Mutations in a minibinder directed at LYR motif-containing protein 2

A tyrosine, set among aliphatic and aromatic side chains, marked the largely helical site on the target, LYR motif-containing protein 2 from Panpulmonata. The starting design was a 66-residue minibinder that met this site with two helices. All structures and binding outcomes described here were computed, and none was measured.

Target sequence: MSYKTLKQFILRSEVLKLYRSFLRLSYKVEDKARRKELQYWIRSDFDSNKNHTEEEVIKMAISRGKLSLRELEQTIMIAK

Starting binder sequence: SKEEVEEEVESTAAANGSIFASAWDSMSPSEQERAVQTYRDILEFLKVAQPIMIELVEEEEAAAAQ

The predicted pose of the binder on its target:
């Protein structure tokens, strides 16, 4: 564990939890092709920045990500 | 590279448009804009999450080796 504060550890744990929630949600997509496309996107290697992401950027990404998880869930349920 | 980022977002949204495909043409413009914003927010989260996920996996592997 390379983090210096309890807060940094908690933020990284929240990222992991939310990431797993997106993967879990993807299994609610009934259409196999659409499900595979979503899962591929979630697992994609984005040309992401190195490991220098500021705490406030992480906090904002988590906050907006939680809202987008609910939006995606509702879209999946409607698109039956 | 701003244009490259915008093209990547648009390409990703189009690829994931298949999830919304049955409803996309019946969405109002505001509903379509909201769906695009949802994809953008997910993309930004995944970009932040990927290096953290890689680091955590490496730490778990190192710990298991001890």
């Amino acid at each position: 564990m390379s983090y210096k504060t309890l807060k940094q550890f908690i933020l990284r744990s929240e990222v992991l939890k939310l990431y797993r929630s997106f993967l879990r949600l993807s299994y609610k997509v009934e259409d196999k092709a659409r499900r595979k496309e979503l899962q591929y996107w979630i697992r994609s290697d984005f040309d992401s920045n190195k490991n220098h992401t500021e705490e406030e950027v992480i906090k904002m990404a988590i906050s907006r990500g939680k809202l987008s998880l609910r939006e995606l869930e509702q879209t999946i349920m409607i698109a039956k | 590279s701003k244009e490259e980022v915008e093209e990547e977002v648009e390409s990703t949204a189009a690829a994931n448009g298949s999830i919304f495909a049955s409803a996309w043409d019946s969405m109002s413009p505001s509903e379509q804009e909201r769906a695009v914003q949802t994809y953008r927010d997910i993309l930004e989260f995944l970009k932040v999450a990927q290096p953290i996920m890689i680091e955590l996996v490496e730490e778990e592997e190192a710990a298991a080796a001890q």

Each variant was built on the best design so far, termed the reference, and compared with it. Mutations always refer to the binder.

Variant 1. L43K put a charged side chain in place of a helix 2 leucine that lay against target F46. Predicted binding was essentially unchanged, and the starting design remained the reference. The lysine still met target F46, probably because the hydrocarbon part of its side chain could stand in for leucine.

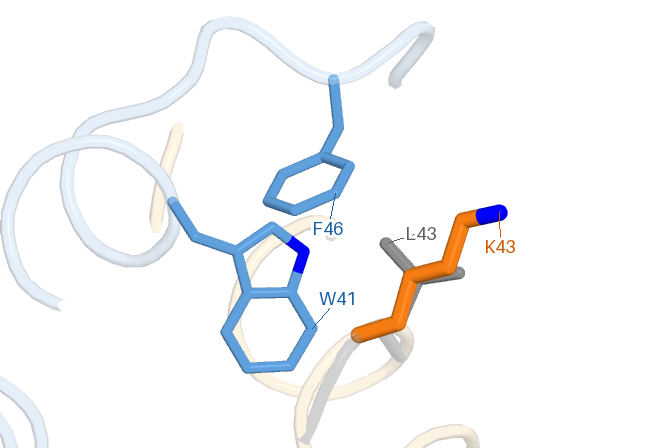
L43K beside target W41 and F46, with the old side chain in gray, the new one in orange and target residues in blue. Dashes in these pictures mark polar contacts in a single prediction; only those that persist from model to model count as bonds in the text.

Variant 2. D41N+A62E altered two helix 2 residues: the aspartate rested on target R64, while the alanine had no stable partner on the target. The pair came out about level in the prediction and was not kept. Binder N41 stayed against target R64 and added a hydrogen bond to target S68, whereas binder E62 made no lasting contact.

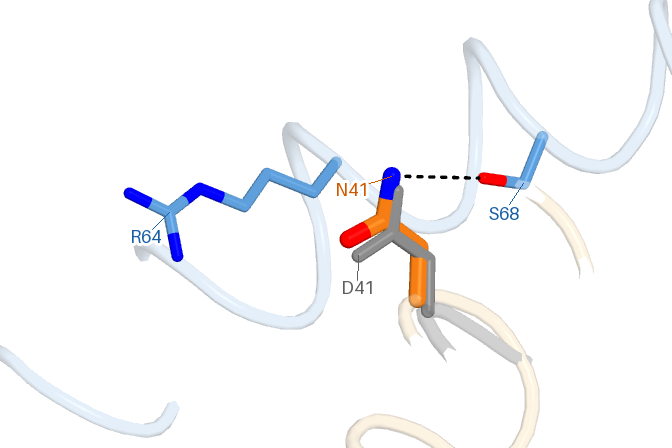
The D41N mutation of this pair, with target R64 and S68.

Variant 3. D41N alone neutralized the aspartate next to target R64. Predicted binding was again about the same, so the reference stood. The hydrogen bond to target S68 reappeared without evident benefit. Together with the previous variant, this suggested that position 41 did not need a charge and that A62E had mattered little.

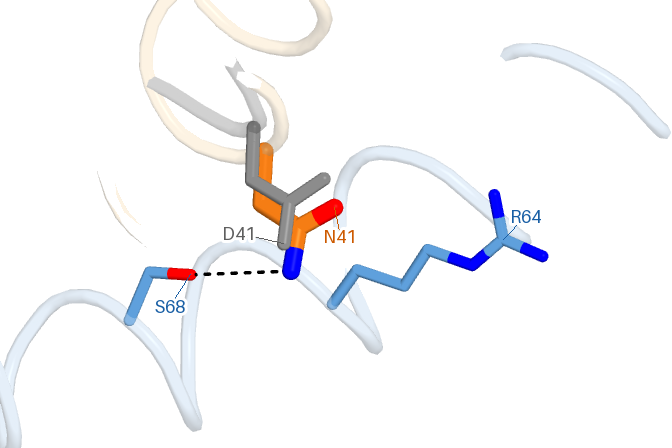
D41N as a single mutation, near target R64 and S68.

Variant 4. Y39V exchanged a helix 2 tyrosine, which leaned on target W41, for a small branched residue. The mutation was predicted to impair binding severely and was discarded. The binder could not be placed reliably, leaving its new contacts unknown. Loss of the aromatic surface, or the weak preference of valine for helices, may have been responsible.

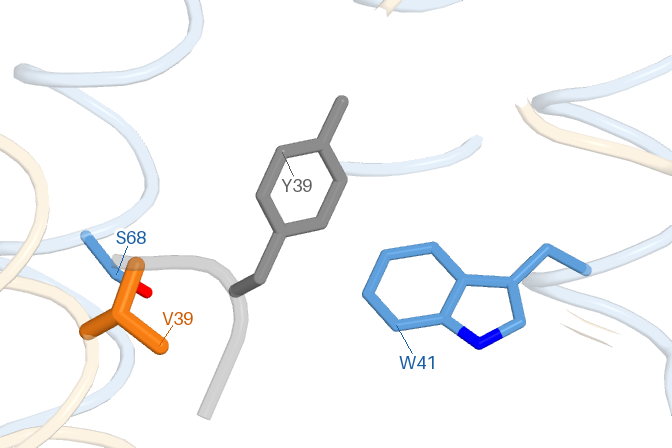
Y39V laid onto the earlier design's pose, with target W41 and S68.

Variant 5. M53L+E59H changed a helix 2 methionine that contacted target L16 and Y19, and a glutamate that only grazed target M1 and S2. The variant came out behind in the prediction and was dropped. No dependable binding geometry emerged. Branched leucine may have fitted less well than flexible methionine, but the effects of the two mutations could not be separated.

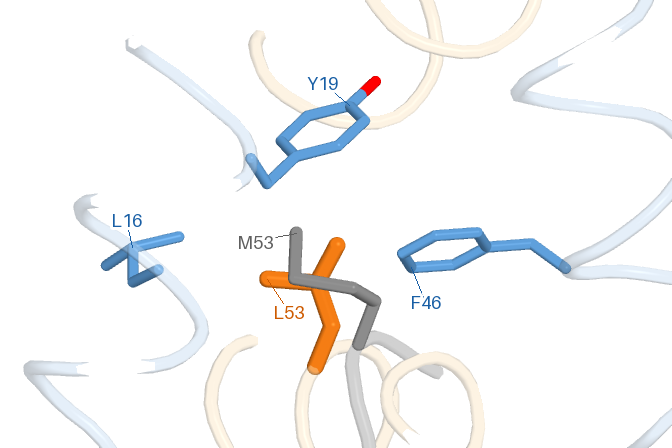
M53L with target L16, Y19 and F46.

Variant 6. L46F+I52V enlarged a helix 2 leucine lying among target Y19, W41, I42 and F46, and shortened an isoleucine that touched target R12 and V15. Predicted binding was reduced, and neither mutation was retained. The modelled complex was too uncertain for contacts to be assigned. Crowding by the new ring and lost nonpolar contact at binder position 52 were both plausible causes.

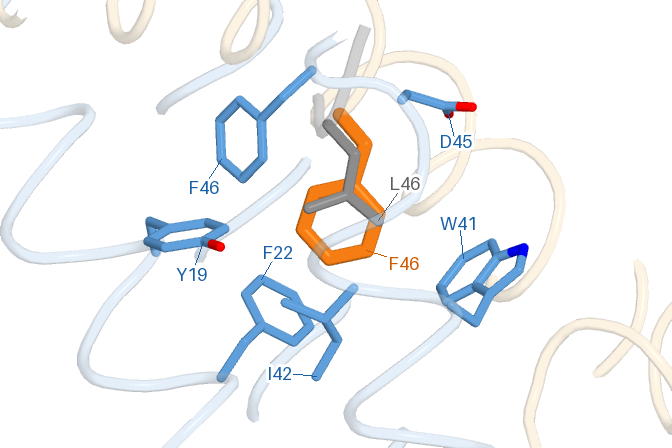
L46F among target Y19, F22, W41, I42, D45 and F46.

Variant 7. N16M replaced a polar helix 1 asparagine, which sat against target W41, with a longer, nonpolar side chain. Predicted binding was greatly improved, and this variant became the reference. The binder shifted on the target, with the methionine settling among target F22, L25, S26 and L72. Binder E7 gained a hydrogen bond to target Q39, and binder E8 gained one to target Y19 and packed against it. Meanwhile, binder Y39 and I42 left target W41, and binder L43 left target F46. A nonpolar residue probably suited the mostly hydrophobic patch better than an amide, which is costly to bury, and so favored an arrangement that engaged more of helix 1.

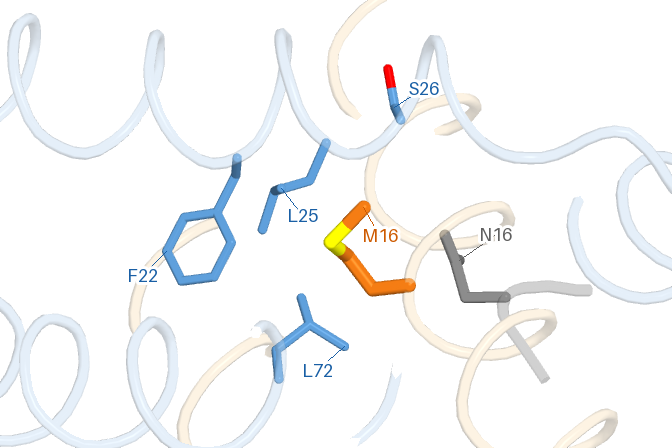
N16M with target F22, L25, S26 and L72, the old binder laid onto the new pose.

Variant 8. E8I removed the helix 1 glutamate that hydrogen-bonded to target Y19 and lay along target Y19 and L23. It was predicted to impair binding, so the glutamate stayed. Isoleucine made only marginal contact with those two residues, and binder S11 and A15 lost their hold on target R35. The reach and hydrogen bond of the glutamate seemed to help seat the helix.

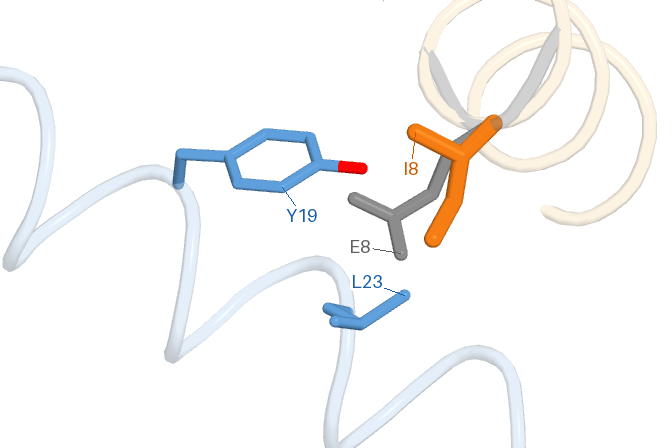
E8I next to target Y19 and L23.

Variant 9. S18L+P51S changed a helix 1 serine that skirted target V29, D31, R34, R35 and L38, and a helix 2 proline that brushed target N51. The pair came out ahead in the prediction and joined N16M in the reference. Binder L18 packed against target V29, R34, R35 and L38, while binder S51 had only faint contact with target K50 and T53. Among other adjustments, binder E7 gained a salt bridge to target K36. Leucine may have helped by covering aliphatic side chains and arginine stems, and removing proline may have steadied helix 2, but neither mutation was examined alone.

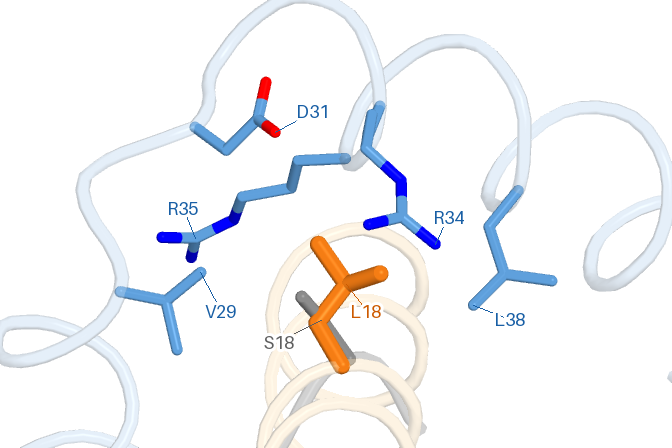
S18L with target V29, D31, R34, R35 and L38.

Variant 10. E10P substituted a helix 1 glutamate that contacted target Q39, I42, R43 and F46, pairing with the charge of R43 while lying near the like charge of target D47. Predicted binding fell sharply, and the mutation was rejected. No trustworthy placement of the binder was obtained. Proline lacks the backbone amide hydrogen that a helix uses, so it probably distorted helix 1 as well as removing the salt bridge.

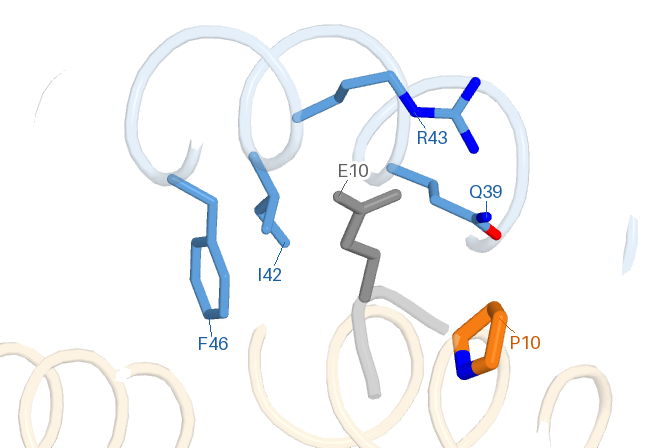
E10P superimposed on the earlier design's pose, with target Q39, I42, R43 and F46.

Variant 11. V9M+A49F enlarged one residue on each binder helix, both of which touched target Y19. This variant came out far behind in the prediction and was set aside. Binder M9 reached target Y19 and F46, and binder F49 reached target V15, L16 and Y19. However, binder E8 lost target L23, and binder E10 lost target I42 and F46. Added bulk around the tyrosine may have displaced helix 1, though the share of each mutation was unresolved.

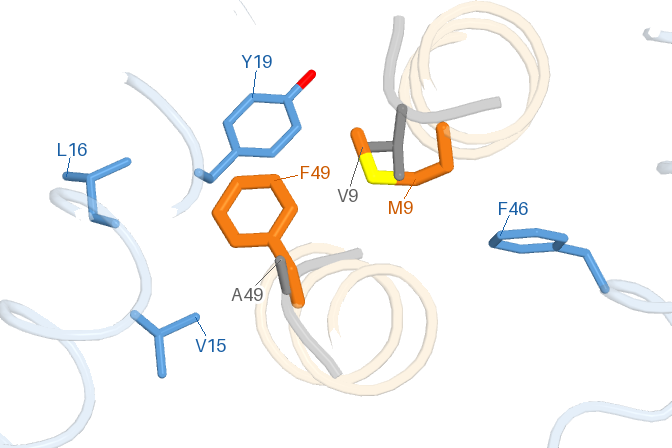
V9M+A49F with target V15, L16, Y19 and F46.

Variant 12. E6G+E7L removed two helix 1 charges. Binder E6 had formed a salt bridge with target K50, and binder E7 had bridged to target K36 and R43 and hydrogen-bonded to target Q39. Predicted binding hardly moved, and the reference was kept. Glycine made no persistent contact, while binder L7 had a backbone hydrogen bond with target Q39. The lost salt bridges apparently contributed little, as is common for ion pairs exposed to water.

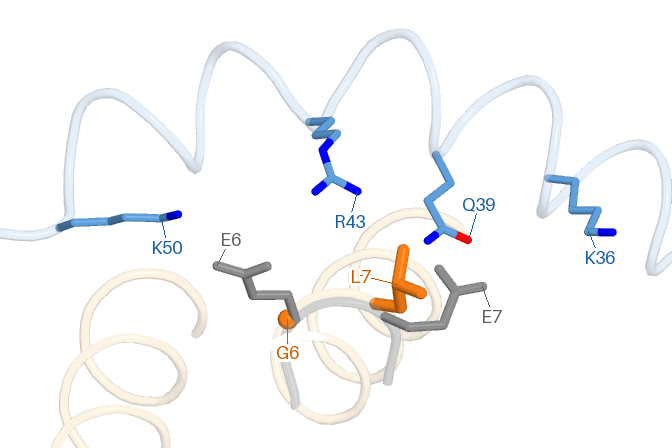
E6G+E7L with target K36, Q39, R43 and K50.

Variant 13. M16V shortened the methionine that lay among target F22, L25, S26 and L72. The variant finished roughly even with the reference in the prediction, and methionine was retained. Valine touched only target L72. In this background, therefore, nonpolar character at position 16 seemed to matter more than the full reach of methionine.

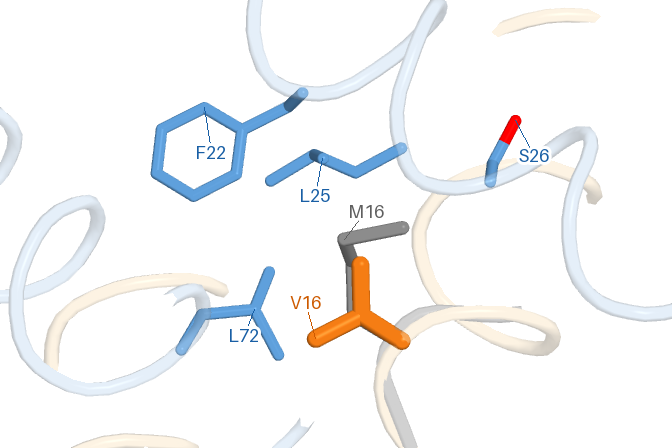
M16V beside target F22, L25, S26 and L72.

Variant 14. K47Q neutralized a helix 2 lysine that ran along target D45, F46 and N49 and formed a salt bridge with that aspartate. No appreciable change in binding was predicted, and the mutation was not carried forward. Glutamine kept contact with target F46 and hydrogen-bonded to the backbone of target N49, while binder E44 gained a salt bridge to target R64. Either these contacts compensated, or the original ion pair was worth little.

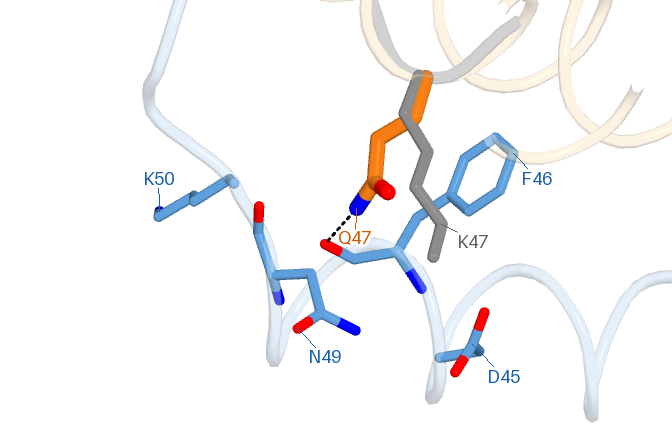
K47Q with target D45, F46, N49 and K50.

Variant 15. T38Q+S51Y enlarged two helix 2 residues, a threonine resting on target S68 and E71 and a serine at the fringe of target K50 and T53. Predicted binding was reduced, leaving the reference in place. Binder Q38 kept target E71 and had a backbone hydrogen bond with target S68, and binder Y51 met target T53. Elsewhere, binder F20, A23 and I42 lost target T75, A79 and L72, respectively. Looser packing along that stretch of target helix may have outweighed the gains, but could not be traced to either mutation alone.

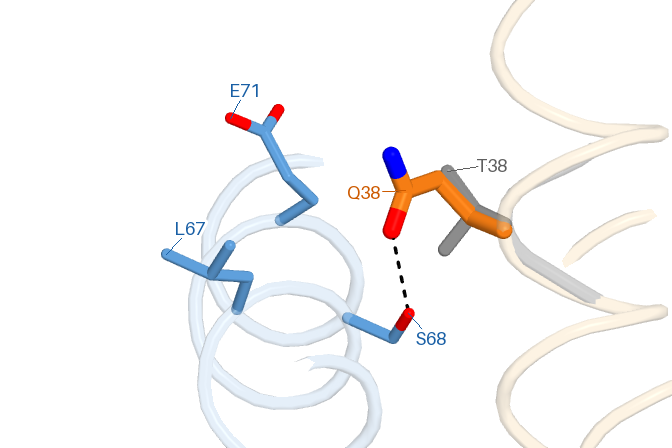
T38Q near target L67, S68 and E71.

Variant 16. E10R+V48F reversed the charge of the glutamate paired with target R43, and enlarged a helix 2 valine that contacted target I58 and A61. The combination was predicted to impair binding strongly and was not adopted. Binder R10 formed a salt bridge with target D47 but sat close to the positive target R43. Binder F48 touched target V15, I58 and A61, while binder F45 lost target A61 and binder D41 lost target R64. Charge repulsion, wedging by the larger ring, or both could have caused the decline.

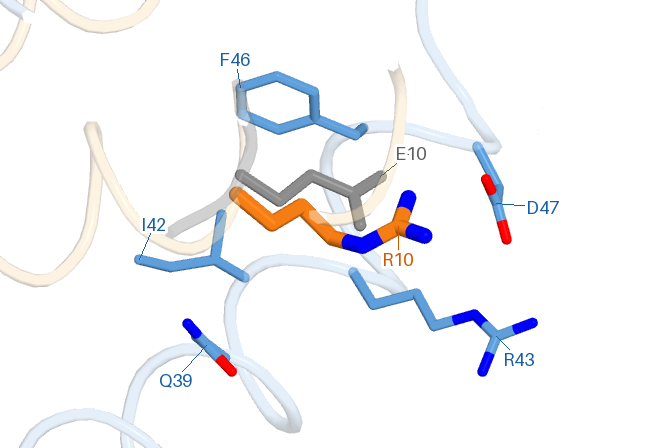
E10R with target Q39, I42, R43, F46 and D47.

Variant 17. F20I replaced a helix 1 phenylalanine that lay on target L72 and T75. Predicted binding was about unchanged, and the phenylalanine was kept. Isoleucine held target L72 but not T75, suggesting that an aliphatic side chain was sufficient here.

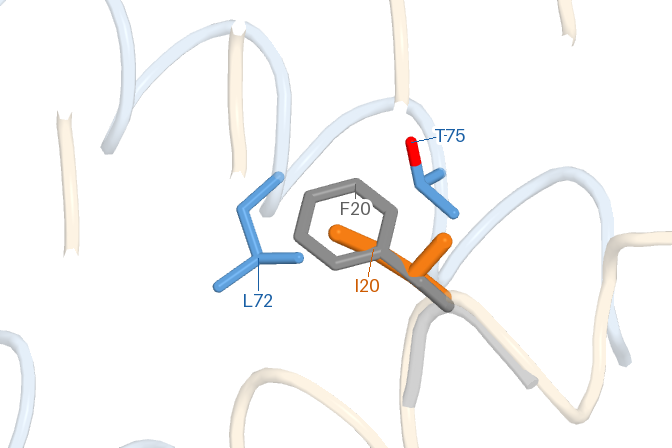
F20I beside target L72 and T75.

The best design overall was variant 9, which carried N16M+S18L+P51S. It came out far ahead of the starting design in the prediction, and its interface was modelled with confidence.

Final binder sequence: SKEEVEEEVESTAAAMGLIFASAWDSMSPSEQERAVQTYRDILEFLKVAQSIMIELVEEEEAAAAQ

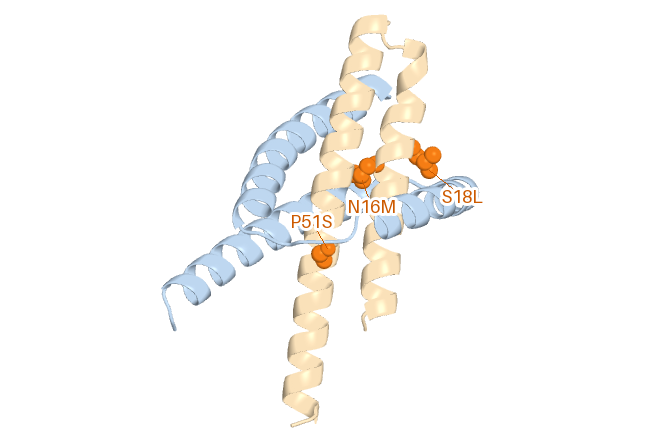
The whole final complex, with the target in pale blue, the binder in pale orange and the side chains that differ from the start as orange spheres.

Against this target, the predictions favored a binder that engaged both helices and presented nonpolar side chains from helix 1. The clearest case was binder position 16, near target L72, where methionine far surpassed asparagine and valine later served about as well. Leucine at binder position 18, facing target V29 and L38, was favored together with serine in place of proline at 51. Position 20 accepted phenylalanine or isoleucine. Glutamate remained the preferred residue at binder position 8, bonded to target Y19, and at position 10, paired with target R43, although the role of that charge was never isolated.

On helix 2, binder I42, F45, L46, V48, A49, I52 and M53 formed the modelled hydrophobic face, covering target V15, L16, Y19, F22, I58 and A61. The predictions favored leaving this face as it was, whereas the charges at binder positions 6, 7, 41 and 47 appeared dispensable. They argued against isoleucine at binder position 8, proline at 10 and, in the starting design, valine at 39. On the evidence of paired mutations only, they also discouraged new aromatic rings at binder positions 46, 48, 49 and 51, even where the larger side chain made additional contacts of its own.